Interviewer: A phenylalanine marks this site on flagellin from Alphaproteobacteria, sitting among leucines beside a helix lined with acidic residues. The binder is a nanobody, and both chains are numbered sequentially, without an antibody scheme.

The target is: MTALLSRNPAAAYRRVEVDARIEAARGGELTRICLEEVVTALGQALLAIERNPGVAPREALARAHGIALWLGRSVDPANPLHEALVQFYGGLASLIRRNMVRAVPEEIAQVRCDFADLLEAAEAS

The starting binder is: QVQLVETGGGLVQPGGSLRLSCTASGFISIIDRMHWVRQAPGKGLEWLSSILVINGATSYADSVKGRFTISRDNAKNTLYLQMNSLQPDDTAVYFCARARRIYDGSVKIYWGQGTQVTVSS

A model of the two together, with the target as the first chain:
């Protein structure tokens, strides 16, 4: 989940800031940061579609897809909901990947909503 | 594709107990909220209880609080409703439901087929 250096200085700055939060995070806080980032990336994908209808927002979707895959791989095997969490993240990652081929805004919005619901549940605990 | 099947209904005497089960035949998302809802003869739907899958948070209608207990077995993908101190006005068809929040702010509800509970001497 290391931030990638970018030729866009503003984007590079945000990636360095996110990496610093990840390095400082422990356990559940790291998951929360990743959930926030995937929700943000999917929001950026929706905005990109609004600005350029008919163009798949592959950069934002690729970022969201990578985070979703990482979330699925990082589920604690001892978690009693391990299988359910892996299925959740894997199902959403699959939907993001499909939208990189042909973007369906309603599908992207639903994936974003599902991640946001998980983030909300994690915050309430 | 996911089907909800309720079992455990039947005839019981006043003051008795029953445990209802709701088994899902497919994937239930951890962000889903599971519900028990009943419909008495000639009446509308009455929400009874809910549980959020991921954290187990429960909620109850005042009419059943203290008598009914919702629970879930993650390994069996099964939702339960333990019903104690049953009274004749608990007679109803009991439904299991799965609720998912939709991006537009609405809630999509997937219903089971229901199981009959009759409380009679």
């Amino acid at each position: 989940m290391t931030a990638l250096l970018s030729r866009n200085p503003a984007a590079a700055y945000r990636r360095v800031e996110v990496d610093a939060r990840i390095e400082a995070a422990r356990g559940g806080e790291l998951t929360r940061i990743c959930l926030e980032e995937v929700v943000t990336a999917l929001g950026q994908a929706l905005l990109a579609i609004e600005r350029n209808p008919g163009v798949a927002p592959r950069e934002a979707l690729a970022r969201a897809h990578g985070i979703a895959l990482w979330l699925g791989r990082s589920v604690d095997p001892a978690n009693p909901l391990h299988e359910a969490l892996v299925q959740f993240y894997g199902g959403l990652a699959s939907l993001i990947r499909r939208n990189m081929v042909r973007a369906v805004p309603e599908e992207i919005a639903q994936v974003r909503c599902d991640f946001a619901d998980l983030l909300e549940a994690a915050e309430a605990s | 594709q996911v089907q909800l099947v309720e079992t455990g209904g039947g005839l019981v005497q006043p003051g008795g107990s029953l445990r209802l089960s709701c088994t899902a035949s497919g994937f239930i998302s951890i962000i889903d909220r599971m519900h028990w809802v009943r419909q008495a003869p000639g009446k509308g739907l009455e929400w009874l209880s809910s549980i959020l899958v991921i954290n187990g948070a429960t909620s109850y209608a005042d009419s059943v609080k203290g008598r009914f207990t919702i629970s879930r077995d993650n390994a069996k993908n099964t939702l339960y409703l333990q019903m104690n101190s049953l009274q004749p006005d608990d007679t109803a068809v009991y439904f299991c439901a799965r609720a998912r929040r939709i991006y537009d702010g609405s809630v999509k509800i997937y219903w089971g087929q229901g199981t009959q509970v009759t409380v009679s001497s």

What are the answers based on?

Designer: Every structure and binding effect here is a computed prediction, not a measurement.

Interviewer: Take Ile30→Phe/Ile31→Lys/Arg101→Trp. In the binder's CDR1, Ile30 rests on target Ala84, Leu85 and Phe88, and Ile31 on target Phe88, Asp114, Asp117 and Leu118. In CDR3, Arg101 forms salt bridges with target Asp117 and Glu120, meets Cys113, and hydrogen-bonds through its backbone to Gln110. Is this version a better binder?

Designer: No, it is predicted to be far poorer, with no reliable pose. Putting a charge beside hydrophobic residues and removing the salt bridges could both hurt.

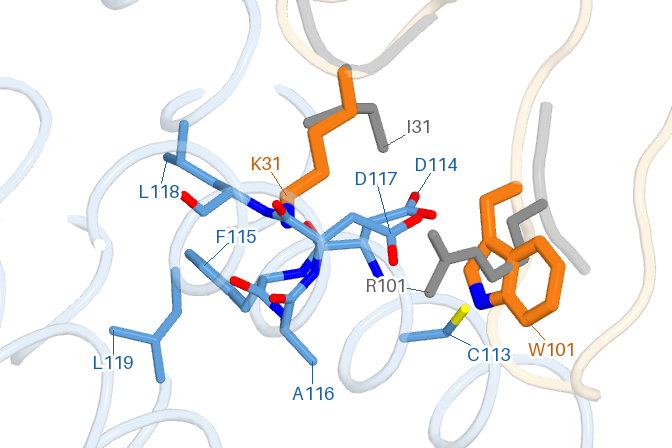
Arg101→Trp and Ile31→Lys overlaid on the earlier pose near target Asp114, Asp117 and Leu118, with old side chains gray, new ones orange and target residues blue. In every panel, a dashed line is a polar contact in that particular model; the discussion ignores those that don't recur across predictions.

Interviewer: In CDR2, Leu52 grazes target Ala121, Val53 grazes target Leu81, and Ile54 rests on target Leu118. Would dropping Leu52→Ser/Val53→Leu/Ile54→Phe mean missing a better binder?

Designer: No, predicted binding is about the same, so the starting design stays. Phe54 spreads across target Leu81, Leu118, Ala121 and Ala122, while Ser52 has no lasting contact. Gains and losses may cancel.

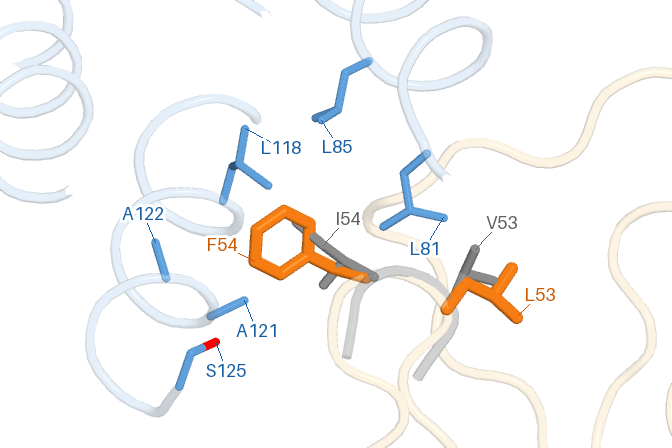
Ile54→Phe and Val53→Leu beside target Leu81, Leu118, Ala121 and Ala122.

Interviewer: Binder Ile102 only brushes target Gln110 and Cys113, Asp104 has no stable partner, and Ile54 lies against target Leu118. Would Ile54→Leu/Ile102→Thr/Asp104→Gly disrupt binding?

Designer: Yes, modelled binding weakens. Leu54 keeps target Leu118 and adds Ala121, and the other two positions look as before, so contacts don't explain it. Glycine might loosen CDR3.

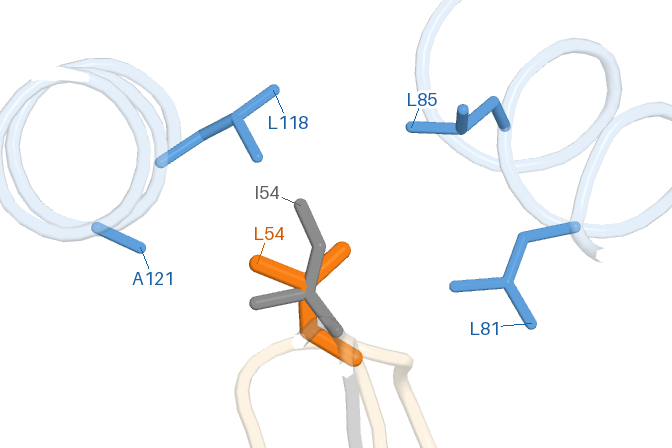
Ile54→Leu beside target Leu118 and Ala121.

Interviewer: Ile31→Lys/Arg101→Tyr/Tyr103→Arg replaces the isoleucine on target Phe88, the bridging arginine, and a tyrosine lying along target Glu106, Ala109 and Gln110. Should I worry about binding?

Designer: Yes, it is predicted to worsen greatly, and no dependable pose emerges. Lost hydrophobic packing and lost charge pairing are both plausible causes.

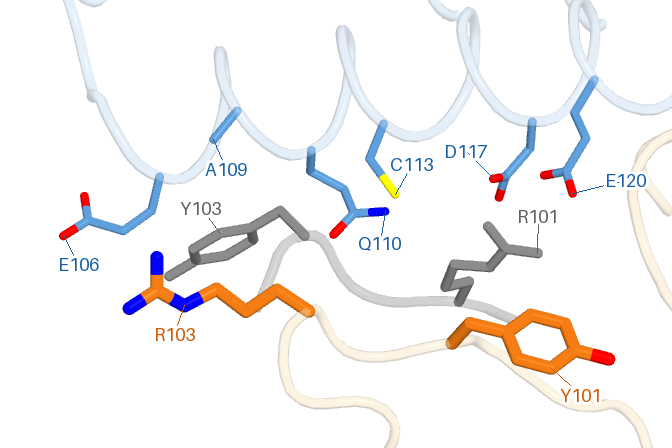
Arg101→Tyr and Tyr103→Arg overlaid on the earlier pose near target Glu106, Gln110, Asp117 and Glu120.

Interviewer: Binder Arg100 forms a salt bridge with target Asp114, while binder Ile31 and Ile54 share target Leu118. Does Ile31→Thr/Ile54→Leu/Arg100→Lys beat the running best?

Designer: No, it is expected to bind far more poorly, and its placement is uncertain. Threonine may be too small and polar for the patch around target Phe88, though no change is isolated here.

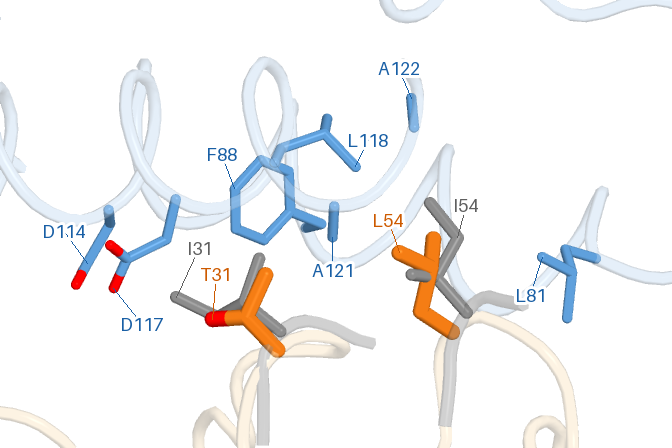
Ile31→Thr and Ile54→Leu beside target Phe88, Asp114 and Leu118.

Interviewer: Arg101→Tyr alone replaces the partner of target Asp117 and Glu120. Would I miss a better binder by dropping it?

Designer: No, drop it; predicted binding falls steeply, leaving no convincing pose. This single change shows that the position matters, probably because a neutral ring cannot pair with two carboxylates.

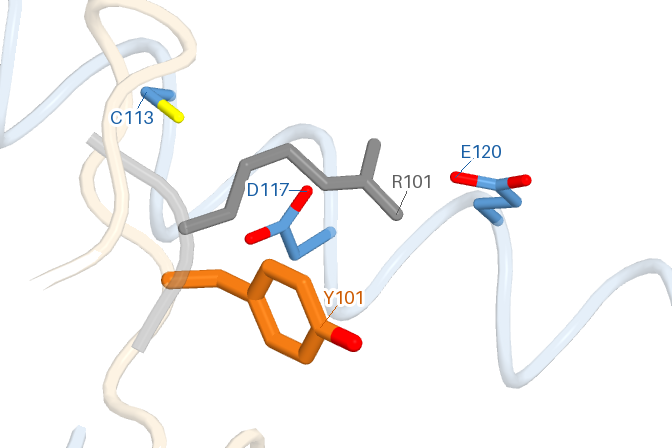
Arg101→Tyr overlaid on the earlier pose near target Cys113, Asp117 and Glu120.

Interviewer: Ile54→Val trims one carbon from the side chain resting on target Leu118. Would that disrupt binding?

Designer: No, it enhances predicted binding, and this becomes the running best. Val54 still rests on target Leu118, so the contacts offer no explanation. The smaller branched side chain may simply fit more easily.

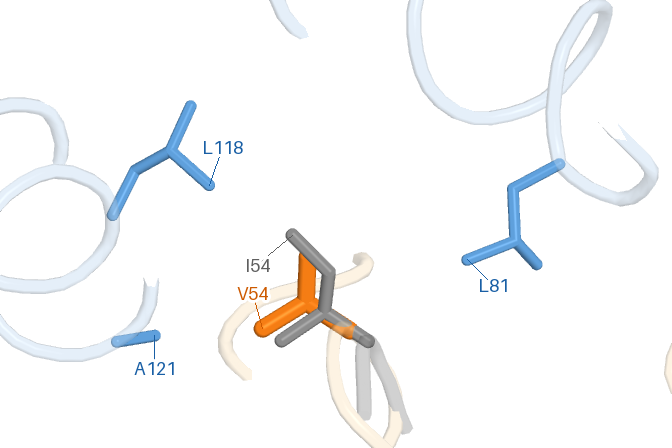
Ile54→Val beside target Leu81, Leu118 and Ala121.

Interviewer: Binder Ile30 now touches target Ala84, Leu85, Phe88 and Leu118. Arg101 holds its salt bridges, and Ile102 skims target Gln110 and Cys113. Might Ile30→Leu/Arg101→Asn/Ile102→Phe damage binding?

Designer: Yes, binding is predicted to worsen. Leu30 loses target Leu118, and Phe102 adds no contact. Asn101 keeps the backbone bond to target Gln110 and hydrogen-bonds to Asp117, probably a weak substitute for two salt bridges.

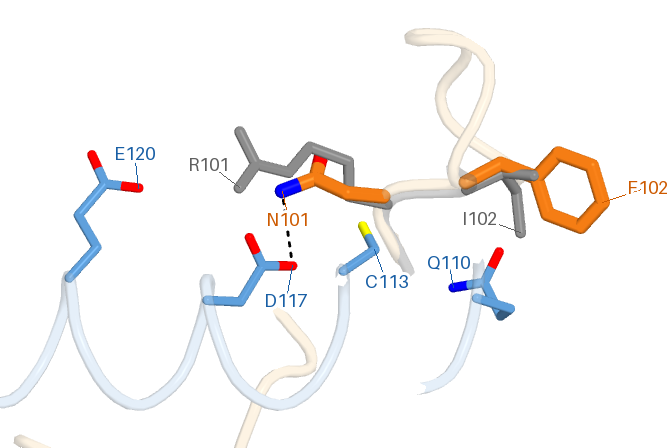
Arg101→Asn and Ile102→Phe beside target Gln110, Cys113, Asp117 and Glu120.

Interviewer: Val53→Thr/Asn55→Asp/Arg100→Gly alters light contacts with target Leu81 and Ala121, and the salt bridge to Asp114. Is this better than the running best?

Designer: No, computed binding is much poorer, without a trustworthy pose. Glycine cannot make that bridge, and a new aspartate may be repelled by the acidic helix.

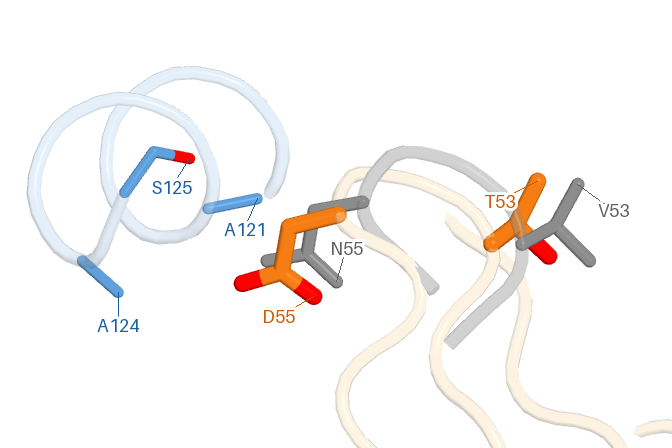
Asn55→Asp and Val53→Thr overlaid on the earlier pose near target Ala121, Ala124 and Ser125.

Interviewer: Binder Ser29 brushes target Phe88, Asn55 brushes target Ala121, and Arg101 pairs with the two acids. If I skip Ser29→Tyr/Asn55→Ile/Arg101→Gln, do I lose a better binder?

Designer: No, expected binding declines sharply, and the binder cannot be placed reliably. Losing the positive charge at 101 is a likely contributor, though the other changes could add to it.

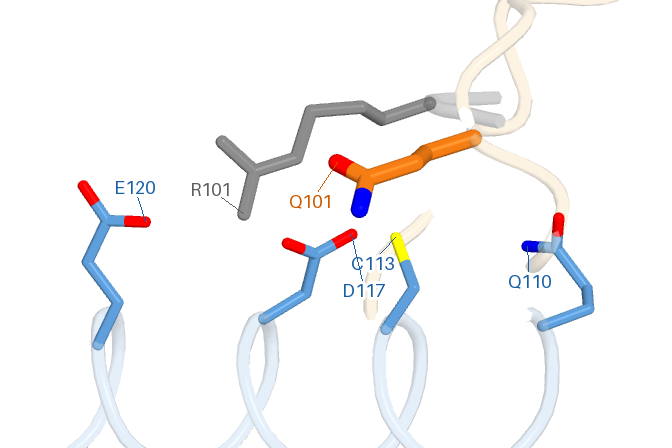
Arg101→Gln overlaid on the earlier pose near target Gln110, Asp117 and Glu120.

Interviewer: Leu52→Ile/Arg100→Trp/Arg101→Thr changes the leucine grazing target Ala121 and the arginines that pair with target Asp114, Asp117 and Glu120. Would it disrupt binding?

Designer: Yes, severely in the prediction, with no settled pose. Removing both charges presumably leaves CDR3 badly matched to the acidic helix.

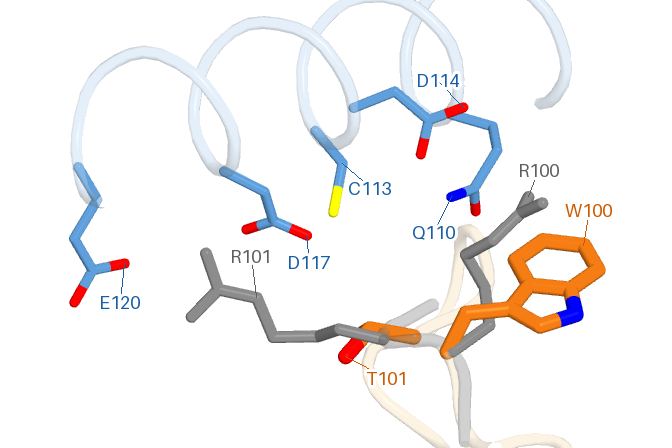
Arg101→Thr and Arg100→Trp overlaid on the earlier pose near target Asp114, Asp117 and Glu120.

Interviewer: Arg101→Lys changes only the residue bridging target Asp117 and Glu120. Should I be worried?

Designer: No, it seems to leave predicted binding alone, and the running best keeps arginine. Lys101 retains both salt bridges and the backbone bond to target Gln110. That suggests a positive charge on a long side chain matters more than arginine's particular shape.

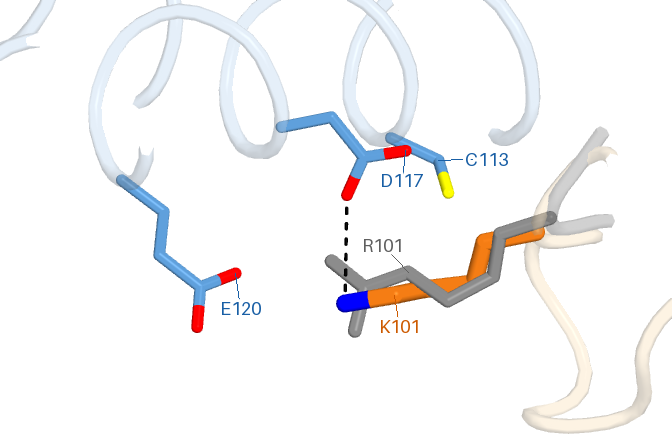
Arg101→Lys beside target Cys113, Asp117 and Glu120.

Interviewer: Binder Ser29 skims target Phe88, Ile30 sits in the hydrophobic patch around it, and Tyr103 covers target Glu106, Ala109 and Gln110. Is Ser29→Asp/Ile30→Phe/Tyr103→Arg a better binder?

Designer: No, it is modelled as far poorer, with no credible pose. Phenylalanine may crowd the patch, or arginine may fail to replace tyrosine's flat ring. Neither change has appeared alone, so the blame stays uncertain.

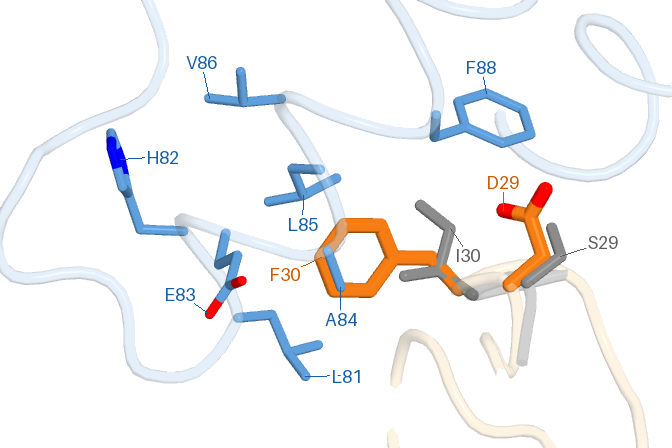
Ile30→Phe and Ser29→Asp overlaid on the earlier pose near target Ala84, Leu85 and Phe88.

Interviewer: Ile30→Val/Leu52→Phe/Arg101→Lys alters that same isoleucine, the light contact with target Ala121, and the partner of target Asp117 and Glu120. Would dropping it mean missing a better binder?

Designer: Yes, keep it; it is predicted to bind better and becomes the running best. Val30 holds target Ala84, Leu85 and Phe88 but releases Leu118. Phe52 lies against target Asp117 and Ala121, and Lys101 keeps both bridges. Binder Arg33 now pairs with the same two acids and Asn55 settles on target Ala121, while binder Phe27 leaves target Gln87. Fuller coverage of the acidic helix may explain the gain, but no single change can take the credit.

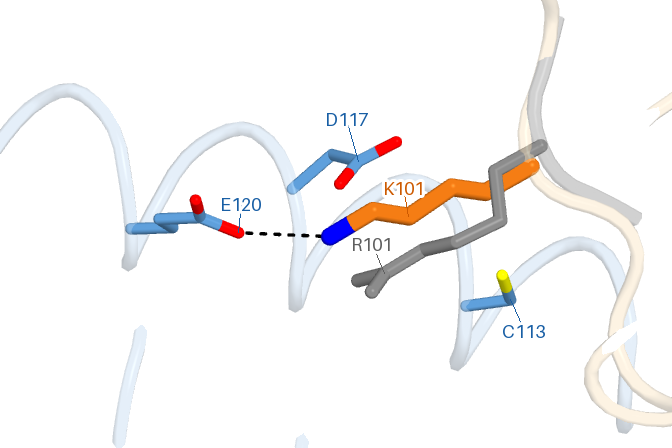
Arg101→Lys beside target Cys113, Asp117 and Glu120.

Interviewer: In CDR3, Ile102 brushes target Gln110 and Cys113, while Val107 and Lys108 make no lasting contact. Would Ile102→Arg/Val107→Asp/Lys108→Asp disrupt binding?

Designer: No, it enhances computed binding, and all three changes carry forward. Arg102 still only brushes the same residues, and neither aspartate engages the target, so their contacts don't explain it. The effect may be indirect: binder Phe52 shifts from target Asp117 to Glu120, and binder Val54 nestles against target Leu85 and Leu118.

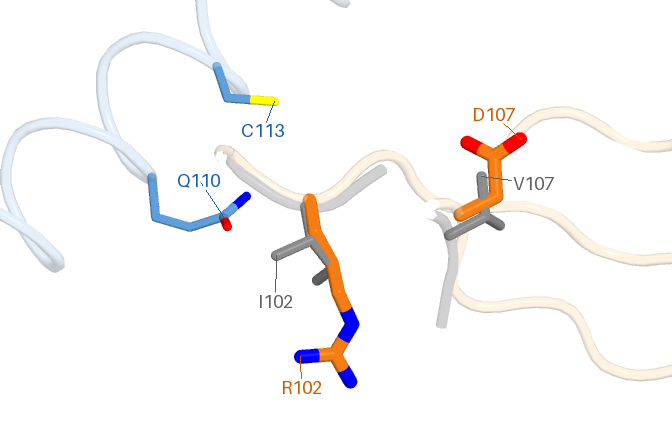
Ile102→Arg and Val107→Asp with target Gln110 and Cys113.

Interviewer: Which design is best overall?

Designer: That one, predicted to bind far better than the start, with a confidently modelled interface. It carries Ile30→Val/Leu52→Phe/Ile54→Val/Arg101→Lys/Ile102→Arg/Val107→Asp/Lys108→Asp.

Its sequence is: QVQLVETGGGLVQPGGSLRLSCTASGFISVIDRMHWVRQAPGKGLEWLSSIFVVNGATSYADSVKGRFTISRDNAKNTLYLQMNSLQPDDTAVYFCARARKRYDGSDDIYWGQGTQVTVSS

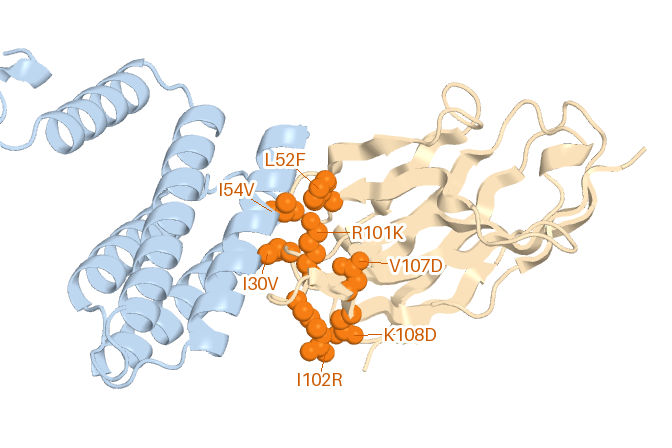
The whole final complex, with the target pale blue, the binder pale orange and side chains that differ from the start as orange spheres.

Interviewer: What does this target want from a binder?

Designer: The predictions favor compact, branched hydrophobic side chains at binder positions 30, 31 and 54, covering target Leu85, Phe88 and Leu118. They favor lysine or arginine at 101, joined by binder Arg33, facing target Asp117 and Glu120. In the best design, aromatic rings flank those charges, with Tyr103 along target Glu106, Ala109 and Gln110, and Phe52 on target Glu120, Ala121 and Ala124.

The clearest thing to avoid is a neutral residue at binder position 101. Designs with a polar residue at 31, phenylalanine at 30, arginine at 103 or a replacement for Arg100 also fare badly in the predictions. Those changes always come with others, however, and Arg100 shows no steady salt bridge in the final complex, so these cautions are less certain.